Student: How does a binder grip a site that combines a strand edge, with backbone groups needing hydrogen bonds, and a patchwork of greasy and charged side chains? That is the problem posed by this Ger(x)C family spore germination C-terminal domain-containing protein from Bacillaceae.

Target: MNTSAVFKGTKFKAVLNRDETRLLNELLNPKKTTLINVGKGKNQFYISAGNTKTDMKIVVPKNKKPYVDVHIKVKGFIEESKKSLYQDRELKEYEKKASIIMSSRTKKFLERLQELNVDPLGLELNYQAKYGVTKKVIDKWEEIYPKLELRVKSEVILKGTCTIY

Starting minibinder: MSIDELADAFINMLKKKKSVYVKGRYKIESDGFKIYIFTSKRDLTYVLQMPEDIAKSLSEEELVELGRRVLEKFAKLREEAEEEAEEEE

This is the structural model for those sequences.
Amino acid sequence: MNTSAVFKGTKFKAVLNRDETRLLNELLNPKKTTLINVGKGKNQFYISAGNTKTDMKIVVPKNKKPYVDVHIKVKGFIEESKKSLYQDRELKEYEKKASIIMSSRTKKFLERLQELNVDPLGLELNYQAKYGVTKKVIDKWEEIYPKLELRVKSEVILKGTCTIY
Amino acid sequence: MSIDELADAFINMLKKKKSVYVKGRYKIESDGFKIYIFTSKRDLTYVLQMPEDIAKSLSEEELVELGRRVLEKFAKLREEAEEEAEEEE
């Protein structure tokens, strides 16, 4: 498992732990197959995700607070050794739990990045692609990013259980 | 592996392997190492990813030194690329 060191210019800003590094990679490389840890302790489970899709849209309304809409869609299977068959009701419960946990983790991670004033996801590039690259537009990002409202929504779709032989 | 050797490993990935350029990002991955570089007109943000065993062997001071050496080598690589482009004109 990997650990990340984040730098801004000549300054070392942070070490991201294993879970944060995994989340950063998932957000940057949404089509790559990954194993997603959900929950803690006895109720912990893993999702074997065949594909993750992430969309991040920067919105700067004329007279309202700027925000980013983050939509994460995960399709996969439960990594389960104790139960080979789940009822649809059980899968929907796991999907809901996973969606809530992933949204919370992602939002907390993004909040930490704002506090550190670093942009390893490259949200500034998304902003420039939408609003342009004039000096005025570029300079305004420094005011926008630390105060950007984070709207995170995760959608988890579970197809069943993945058994590894 | 020394800090300088580790810094060279990251930079050599940029030289040898085709970077995937997506929305102003360079991404290279080899043997559990990854580097992301985000260049804007104002600033540079970069992320060095390495195996946990290697990361745990480095103190925070060593991580700072690693980042500084990678940045220095990257800046030199950019200067060389800019000089080559000007000569071809």

Tutor: The binder's third strand pairs with the target's backbone from Thr3 to Gly9, while its second strand reaches target Asn25, Leu28 and the loop around Pro120. All structures and outcomes here come from a prediction model and its scoring of the interface, unconfirmed by experiment.

Student: The first variant swaps binder Asp4→Glu and Lys41→Pro. Asp4 has no steady partner, and Lys41, in a loop, rests on target Ile138. What happens?

Tutor: It ranks higher and becomes the running best. Glu4 stays clear of the target, and Pro41 still meets Ile138. Proline may stiffen the loop, but neither swap is isolated.

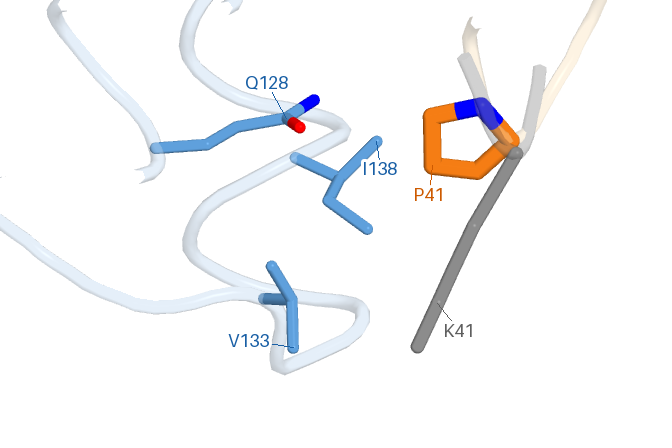
Lys41→Pro near target Gln128, Val133 and Ile138, with the old side chain gray, the new one orange and target residues blue. In every panel, a dashed line is a polar contact in that particular model; only those that persist from model to model count as bonds in the text.

Student: Binder Gln49, on the third strand, hydrogen-bonds to target Ser4 and Asn25 and touches Thr21. What about Gln49→Glu?

Tutor: The calculation favors it, so it carries forward. Glu49 keeps Asn25 and Thr21 but trades Ser4 for target Asn2. Its carboxylate probably suits the two asparagine amides, both hydrogen-bond donors.

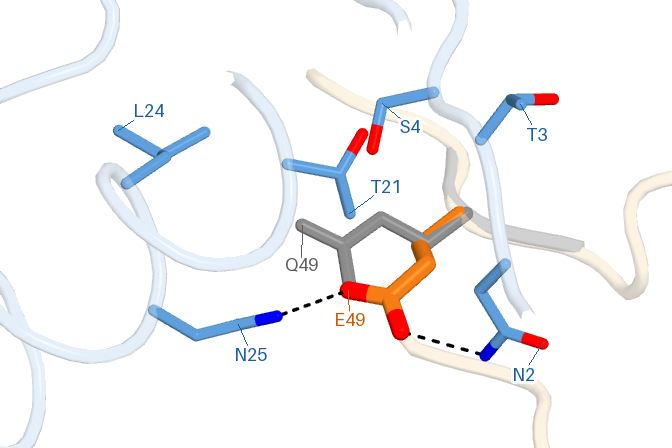
Gln49→Glu among target Asn2, Ser4, Thr21 and Asn25.

Student: Next come Phe38→Ala and Thr39→Gln on the binder's second strand. The ring lies against target Pro120, Gly122 and Leu125, and Thr39 grazes Leu125.

Tutor: The ranking is about level, and the running best stands. Ala38 only skims the target loop, and Gln39 still grazes Leu125. The contacts don't explain why losing the ring costs so little.

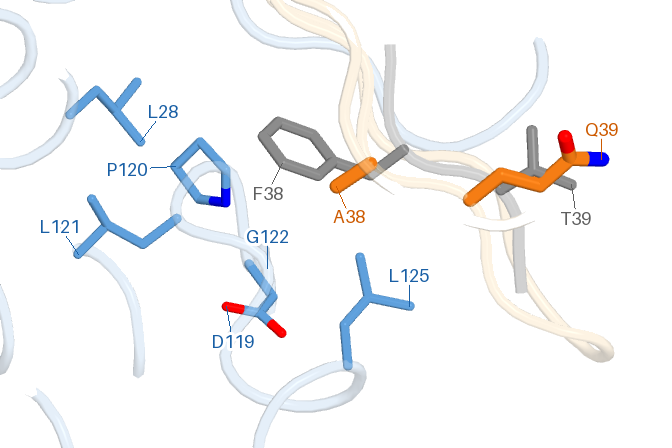
Phe38→Ala and Thr39→Gln near target Pro120, Gly122 and Leu125.

Student: And binder Leu48→Pro with Ala55→Ile? Leu48 pairs with the backbone of target Ala5 and leans on Phe7, while Ala55 brushes target Thr3.

Tutor: By the model, this variant is far less likely to bind. Pro48 retains both partners, and Ile55 meets target Thr3 and Ser4. Proline has no backbone NH to donate and may strain the strand pairing, though Ile55 could share the blame.

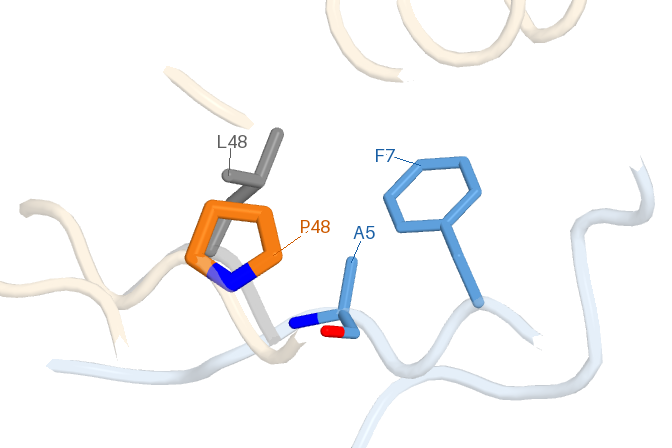
Leu48→Pro beside target Ala5 and Phe7.

Student: What of binder Lys34→Arg, Leu44→Val and Tyr46→Ile? Lys34 hydrogen-bonds to target Asn25, near the like charge of target Lys32. Leu44 and Tyr46 pair with the backbones of target Gly9 and Phe7.

Tutor: The trio is superior by the score and joins the running best. Both pairings persist, and Arg34 now lies against Asn25 as well as bonding to it. Valine and isoleucine branch at the beta carbon and favor strands, so they may steady this edge, but the credit belongs to the group.

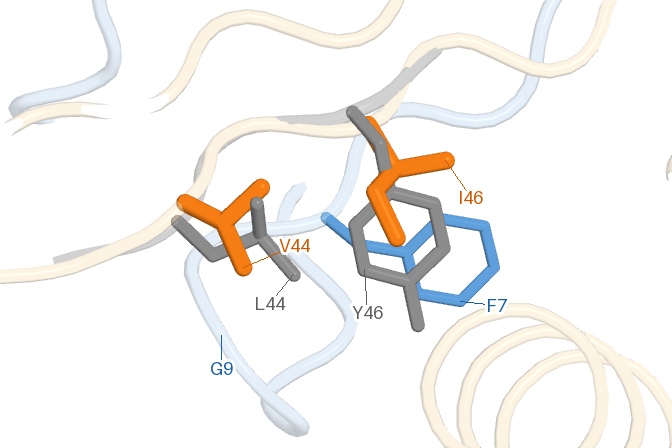
Tyr46→Ile and Leu44→Val opposite target Phe7 and Gly9.

Student: Binder Ser2 sits in a loop with no lasting target contact. How does Ser2→Thr fare?

Tutor: It ranks about the same and is not kept. Thr2 finds no partner either.

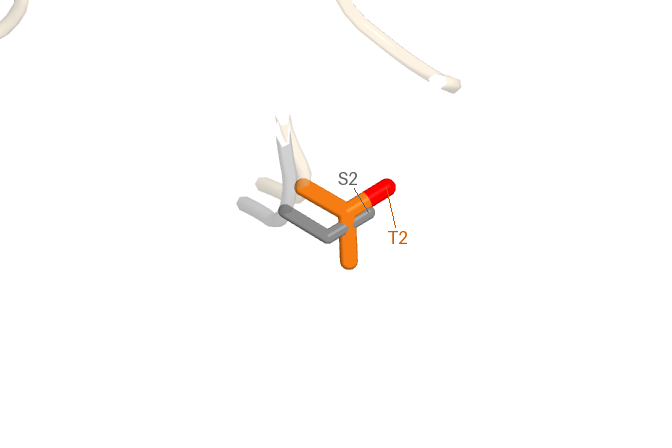
Ser2→Thr, with no target residue close enough to draw.

Student: How about binder Leu48→Lys, at the position that pairs with target Ala5 and covers Phe7?

Tutor: It ranks far lower, and the model cannot place the binder with confidence. This lone swap shows that the side chain matters. Presumably a charge is costly against the Phe7 ring.

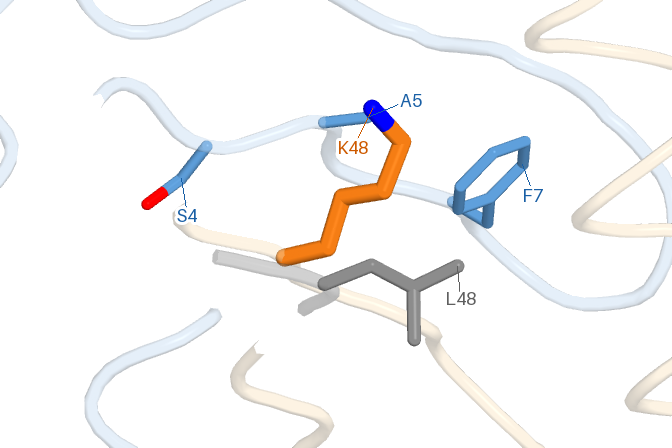
Leu48→Lys laid onto the earlier design's pose, near target Ser4, Ala5 and Phe7.

Student: Now binder Ser40→Met and Ala55→Gln. The loop serine hardly reaches target Glu124, and the helical alanine just brushes target Thr3.

Tutor: The pair is predicted to stabilize the complex, and both carry forward. Met40 settles against target Glu124 and Leu125, while Gln55 hydrogen-bonds to target Thr3 and touches Val15. Longer side chains seem to fill unused space, and either or both may help.

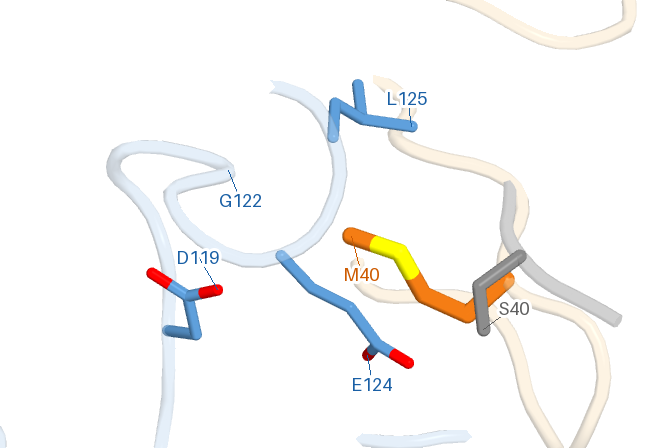
Ser40→Met near target Glu124 and Leu125.

Student: Glu60, on the binder's third helix, rests on target Phe12. What does Glu60→His do?

Tutor: The score hardly moves, so Glu60 stays. Histidine rests on the same ring, suggesting that this contact needs no negative charge.

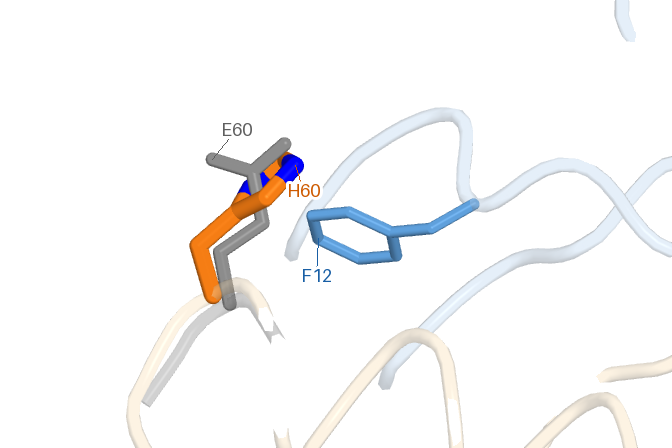
Glu60→His beside target Phe12.

Student: And Glu60→Gln together with Glu29→Arg? Binder Glu29 forms a salt bridge with target Lys32.

Tutor: The calculation has no real preference, and neither is kept. Gln60 still meets Phe12, while Arg29 has no steady partner. The bridge apparently adds little, perhaps because water competes for it.

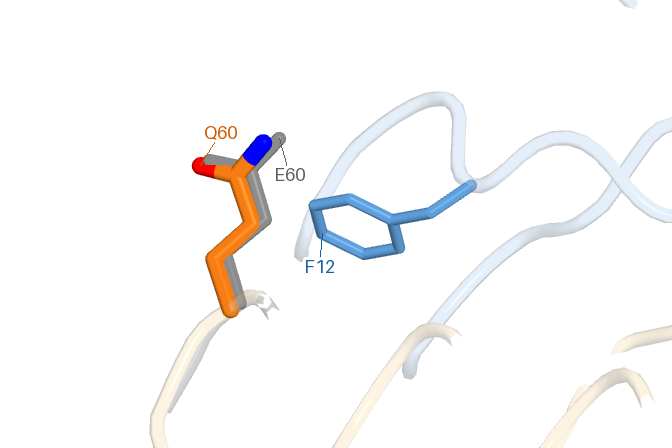
Glu60→Gln beside target Phe12.

Student: Consider binder Lys27→Thr, Met50→Gln and Val64→His. Lys27 touches target Asn29, Met50 pairs with the backbone of target Thr3, and Val64 skims target Phe7, Thr10 and Phe12.

Tutor: That variant is inferior by the score. Thr27 loses contact, Gln50 adds a hydrogen bond to Thr3, and His64 meets Phe12. Elsewhere, binder Gly32 loses its bond to target Asn2, and binder Phe38 slips off target Leu28 and Pro120. Replacing two greasy residues with polar ones may disturb the fit, though no single cause is isolated.

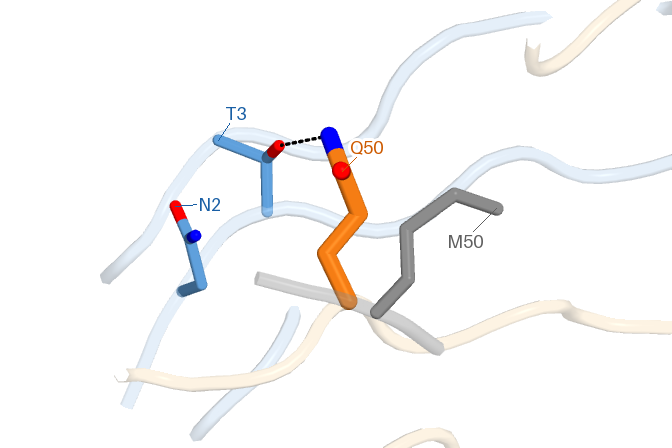
Met50→Gln near target Asn2 and Thr3.

Student: What about binder Arg25→Tyr and Glu29→Pro? Arg25 now only grazes target Leu28 and Leu125, and Glu29 bridges to target Lys32.

Tutor: It roughly ties with the running best, which stands. Tyr25 grazes the same leucines, and Pro29 scarcely reaches Lys32. Again the bridge looks dispensable.

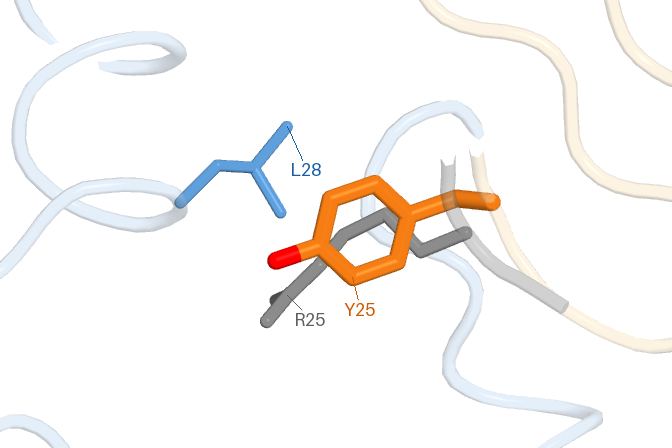
Arg25→Tyr near target Leu28.

Student: The binder's third helix takes Leu63→Lys and Gly67→Leu. Leu63 sits against target Phe12, and Gly67 is just within reach of target Phe7.

Tutor: The calculation strongly disfavors this pair and finds no reliable arrangement of the complex. Lysine may bring charge into an aromatic patch, leucine may crowd a spot where only glycine fits, or both.

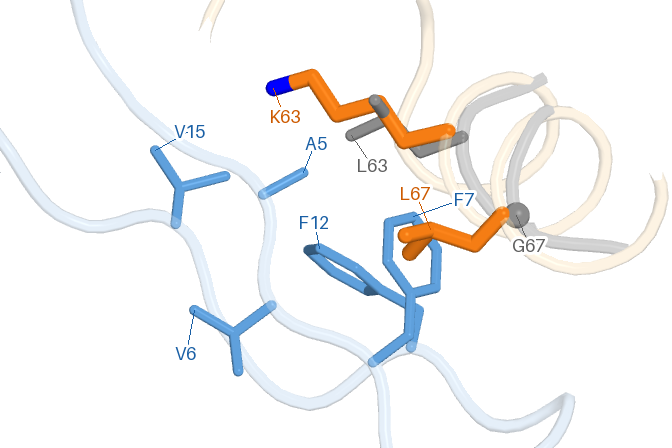
Gly67→Leu and Leu63→Lys laid onto the earlier design's pose, near target Phe7, Phe12 and Val15.

Student: And binder Lys27→Ala, Asp43→Asn and Thr45→Tyr? The old residues touch target Asn29, Lys8 and Pro120, respectively.

Tutor: By the model, binding is about equally likely, so nothing carries forward. Ala27 loses contact, Asn43 hydrogen-bonds to target Glu142, and Tyr45 spreads over target Lys8, Val118 and Asp119. Gains and losses may cancel.

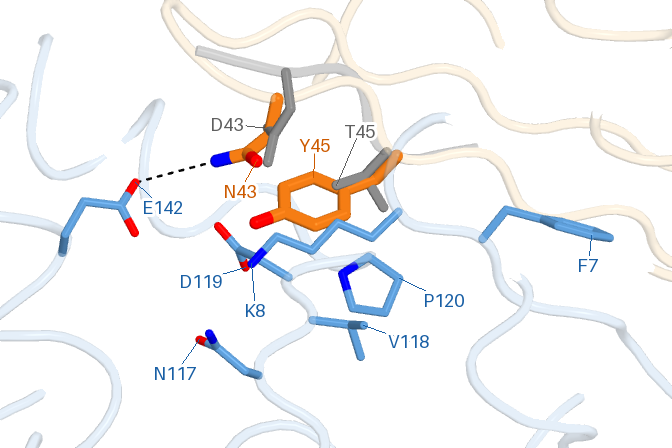
Thr45→Tyr and Asp43→Asn near target Lys8, Val118, Asp119 and Glu142.

Student: Next are binder Phe38→Val and Leu63→Asp. Phe38 covers target Leu28 and Pro120 through Gly122, while Leu63 meets target Phe12.

Tutor: They are predicted to destabilize the complex greatly. Val38 keeps only Pro120 and Gly122, Asp63 lies against Phe12, and binder Ile46 loses its side-chain contact with target Phe7. Since an earlier variant tolerates alanine at 38, the likelier cause is a carboxylate against the aromatic ring.

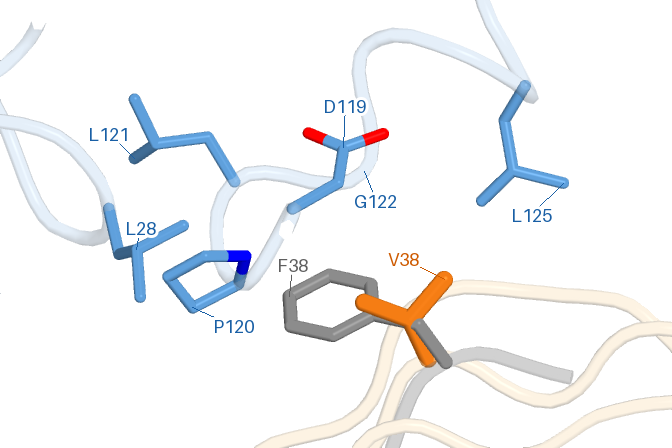
Phe38→Val near target Leu28, Pro120, Leu121 and Gly122.

Student: What if that same ring goes, as Phe38→Ala, alongside binder Ile46→Tyr and Glu49→Gln? Ile46 lies on target Phe7, and Glu49 bonds to target Asn2 and Asn25.

Tutor: The variant ranks lower. Ala38 has no steady contact, Tyr46 adds a bond to the backbone of target Gly9, and Gln49 turns from Asn2 back to target Ser4. Binder Arg34 also lets go of Asn25. Undoing the favored Glu49 plausibly contributes, though the other swaps may too.

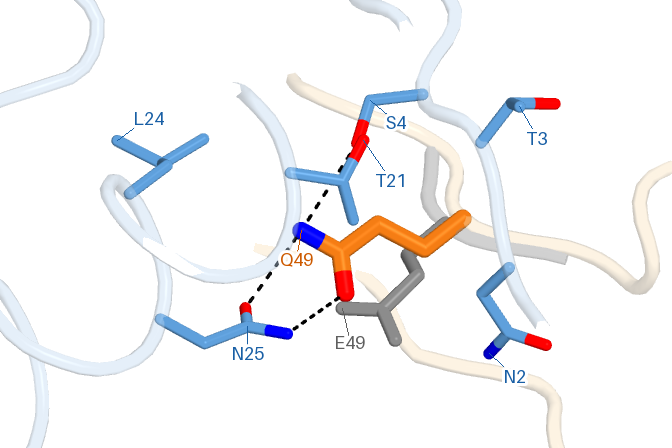
Glu49→Gln among target Asn2, Ser4, Thr21 and Asn25.

Student: How does binder Glu29→Gln fare alone, given the glutamate's salt bridge with target Lys32?

Tutor: The ranking is essentially unchanged, and Glu29 remains. Gln29 has no lasting contact, which is the cleanest sign that the bridge counts for little.

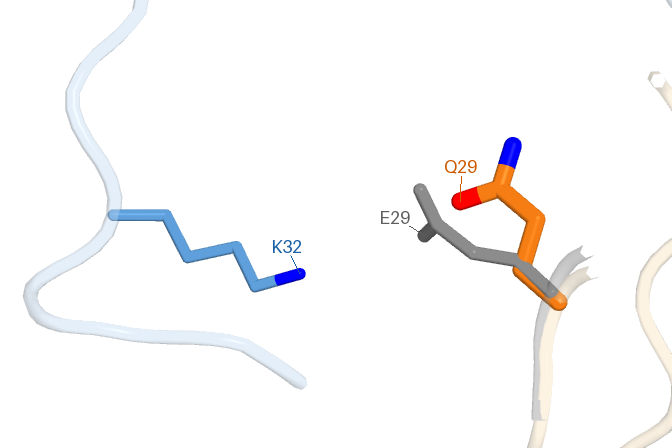
Glu29→Gln near target Lys32.

Student: And binder Arg25→Ile, Pro51→Thr and Glu52→Thr? Arg25 grazes target Leu28 and Leu125, and Pro51 brushes target Met1 and Asn2. Glu52 pairs with the Met1 backbone and forms a salt bridge with target Arg18.

Tutor: The score is comparable, so the running best holds. Ile25 rests on Leu125, and Thr51 makes only light contact. Thr52 loses Arg18 but adds a hydrogen bond to the Met1 backbone, which may compensate.

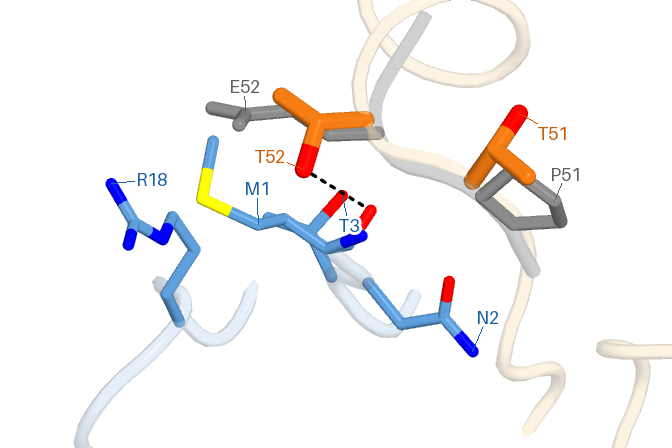
Glu52→Thr and Pro51→Thr near target Met1, Asn2, Thr3 and Arg18.

Student: Which design is best overall?

Tutor: The one carrying Asp4→Glu, Lys34→Arg, Ser40→Met, Lys41→Pro, Leu44→Val, Tyr46→Ile, Gln49→Glu and Ala55→Gln. It ranks far higher than the start, and its interface is predicted with confidence.

Final design: MSIEELADAFINMLKKKKSVYVKGRYKIESDGFRIYIFTMPRDVTIVLEMPEDIQKSLSEEELVELGRRVLEKFAKLREEAEEEAEEEE

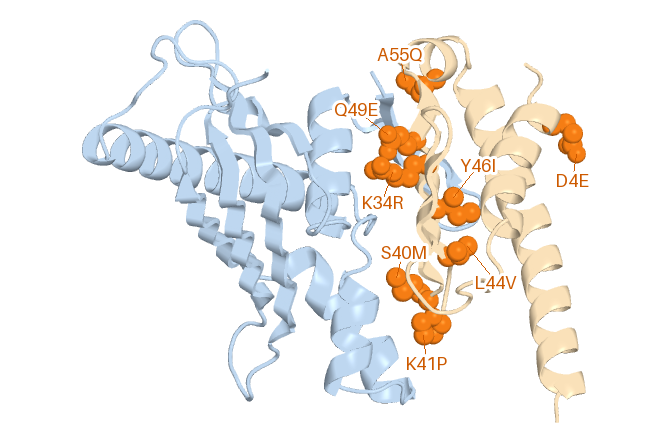
The final complex, with the target pale blue, the binder pale orange and the side chains that differ from the start as orange spheres.

Student: So what does this target want from a binder?

Tutor: The predictions favor a strand, binder positions 44 to 50, paired with the target's edge from Thr3 to Gly9. Single swaps support nonpolar leucine at 48, against target Phe7, and glutamate at 49, between target Asn2 and Asn25. Grouped swaps suggest beta-branched residues at binder 44 and 46, arginine at 34, proline at 41, and longer side chains at the rim, such as Met40 and Gln55.

The calculation also seems to prefer keeping binder Leu63, Val64 and Gly67 beside target Phe7 and Phe12. Binder positions 25, 29 and 60 are permissive, and the evidence on Phe38 is mixed. The model disfavors lysine at 48 and, in combined swaps, proline at 48 or a charge at 63, so the things to avoid are a distorted pairing strand and charge pressed into the core of that aromatic patch.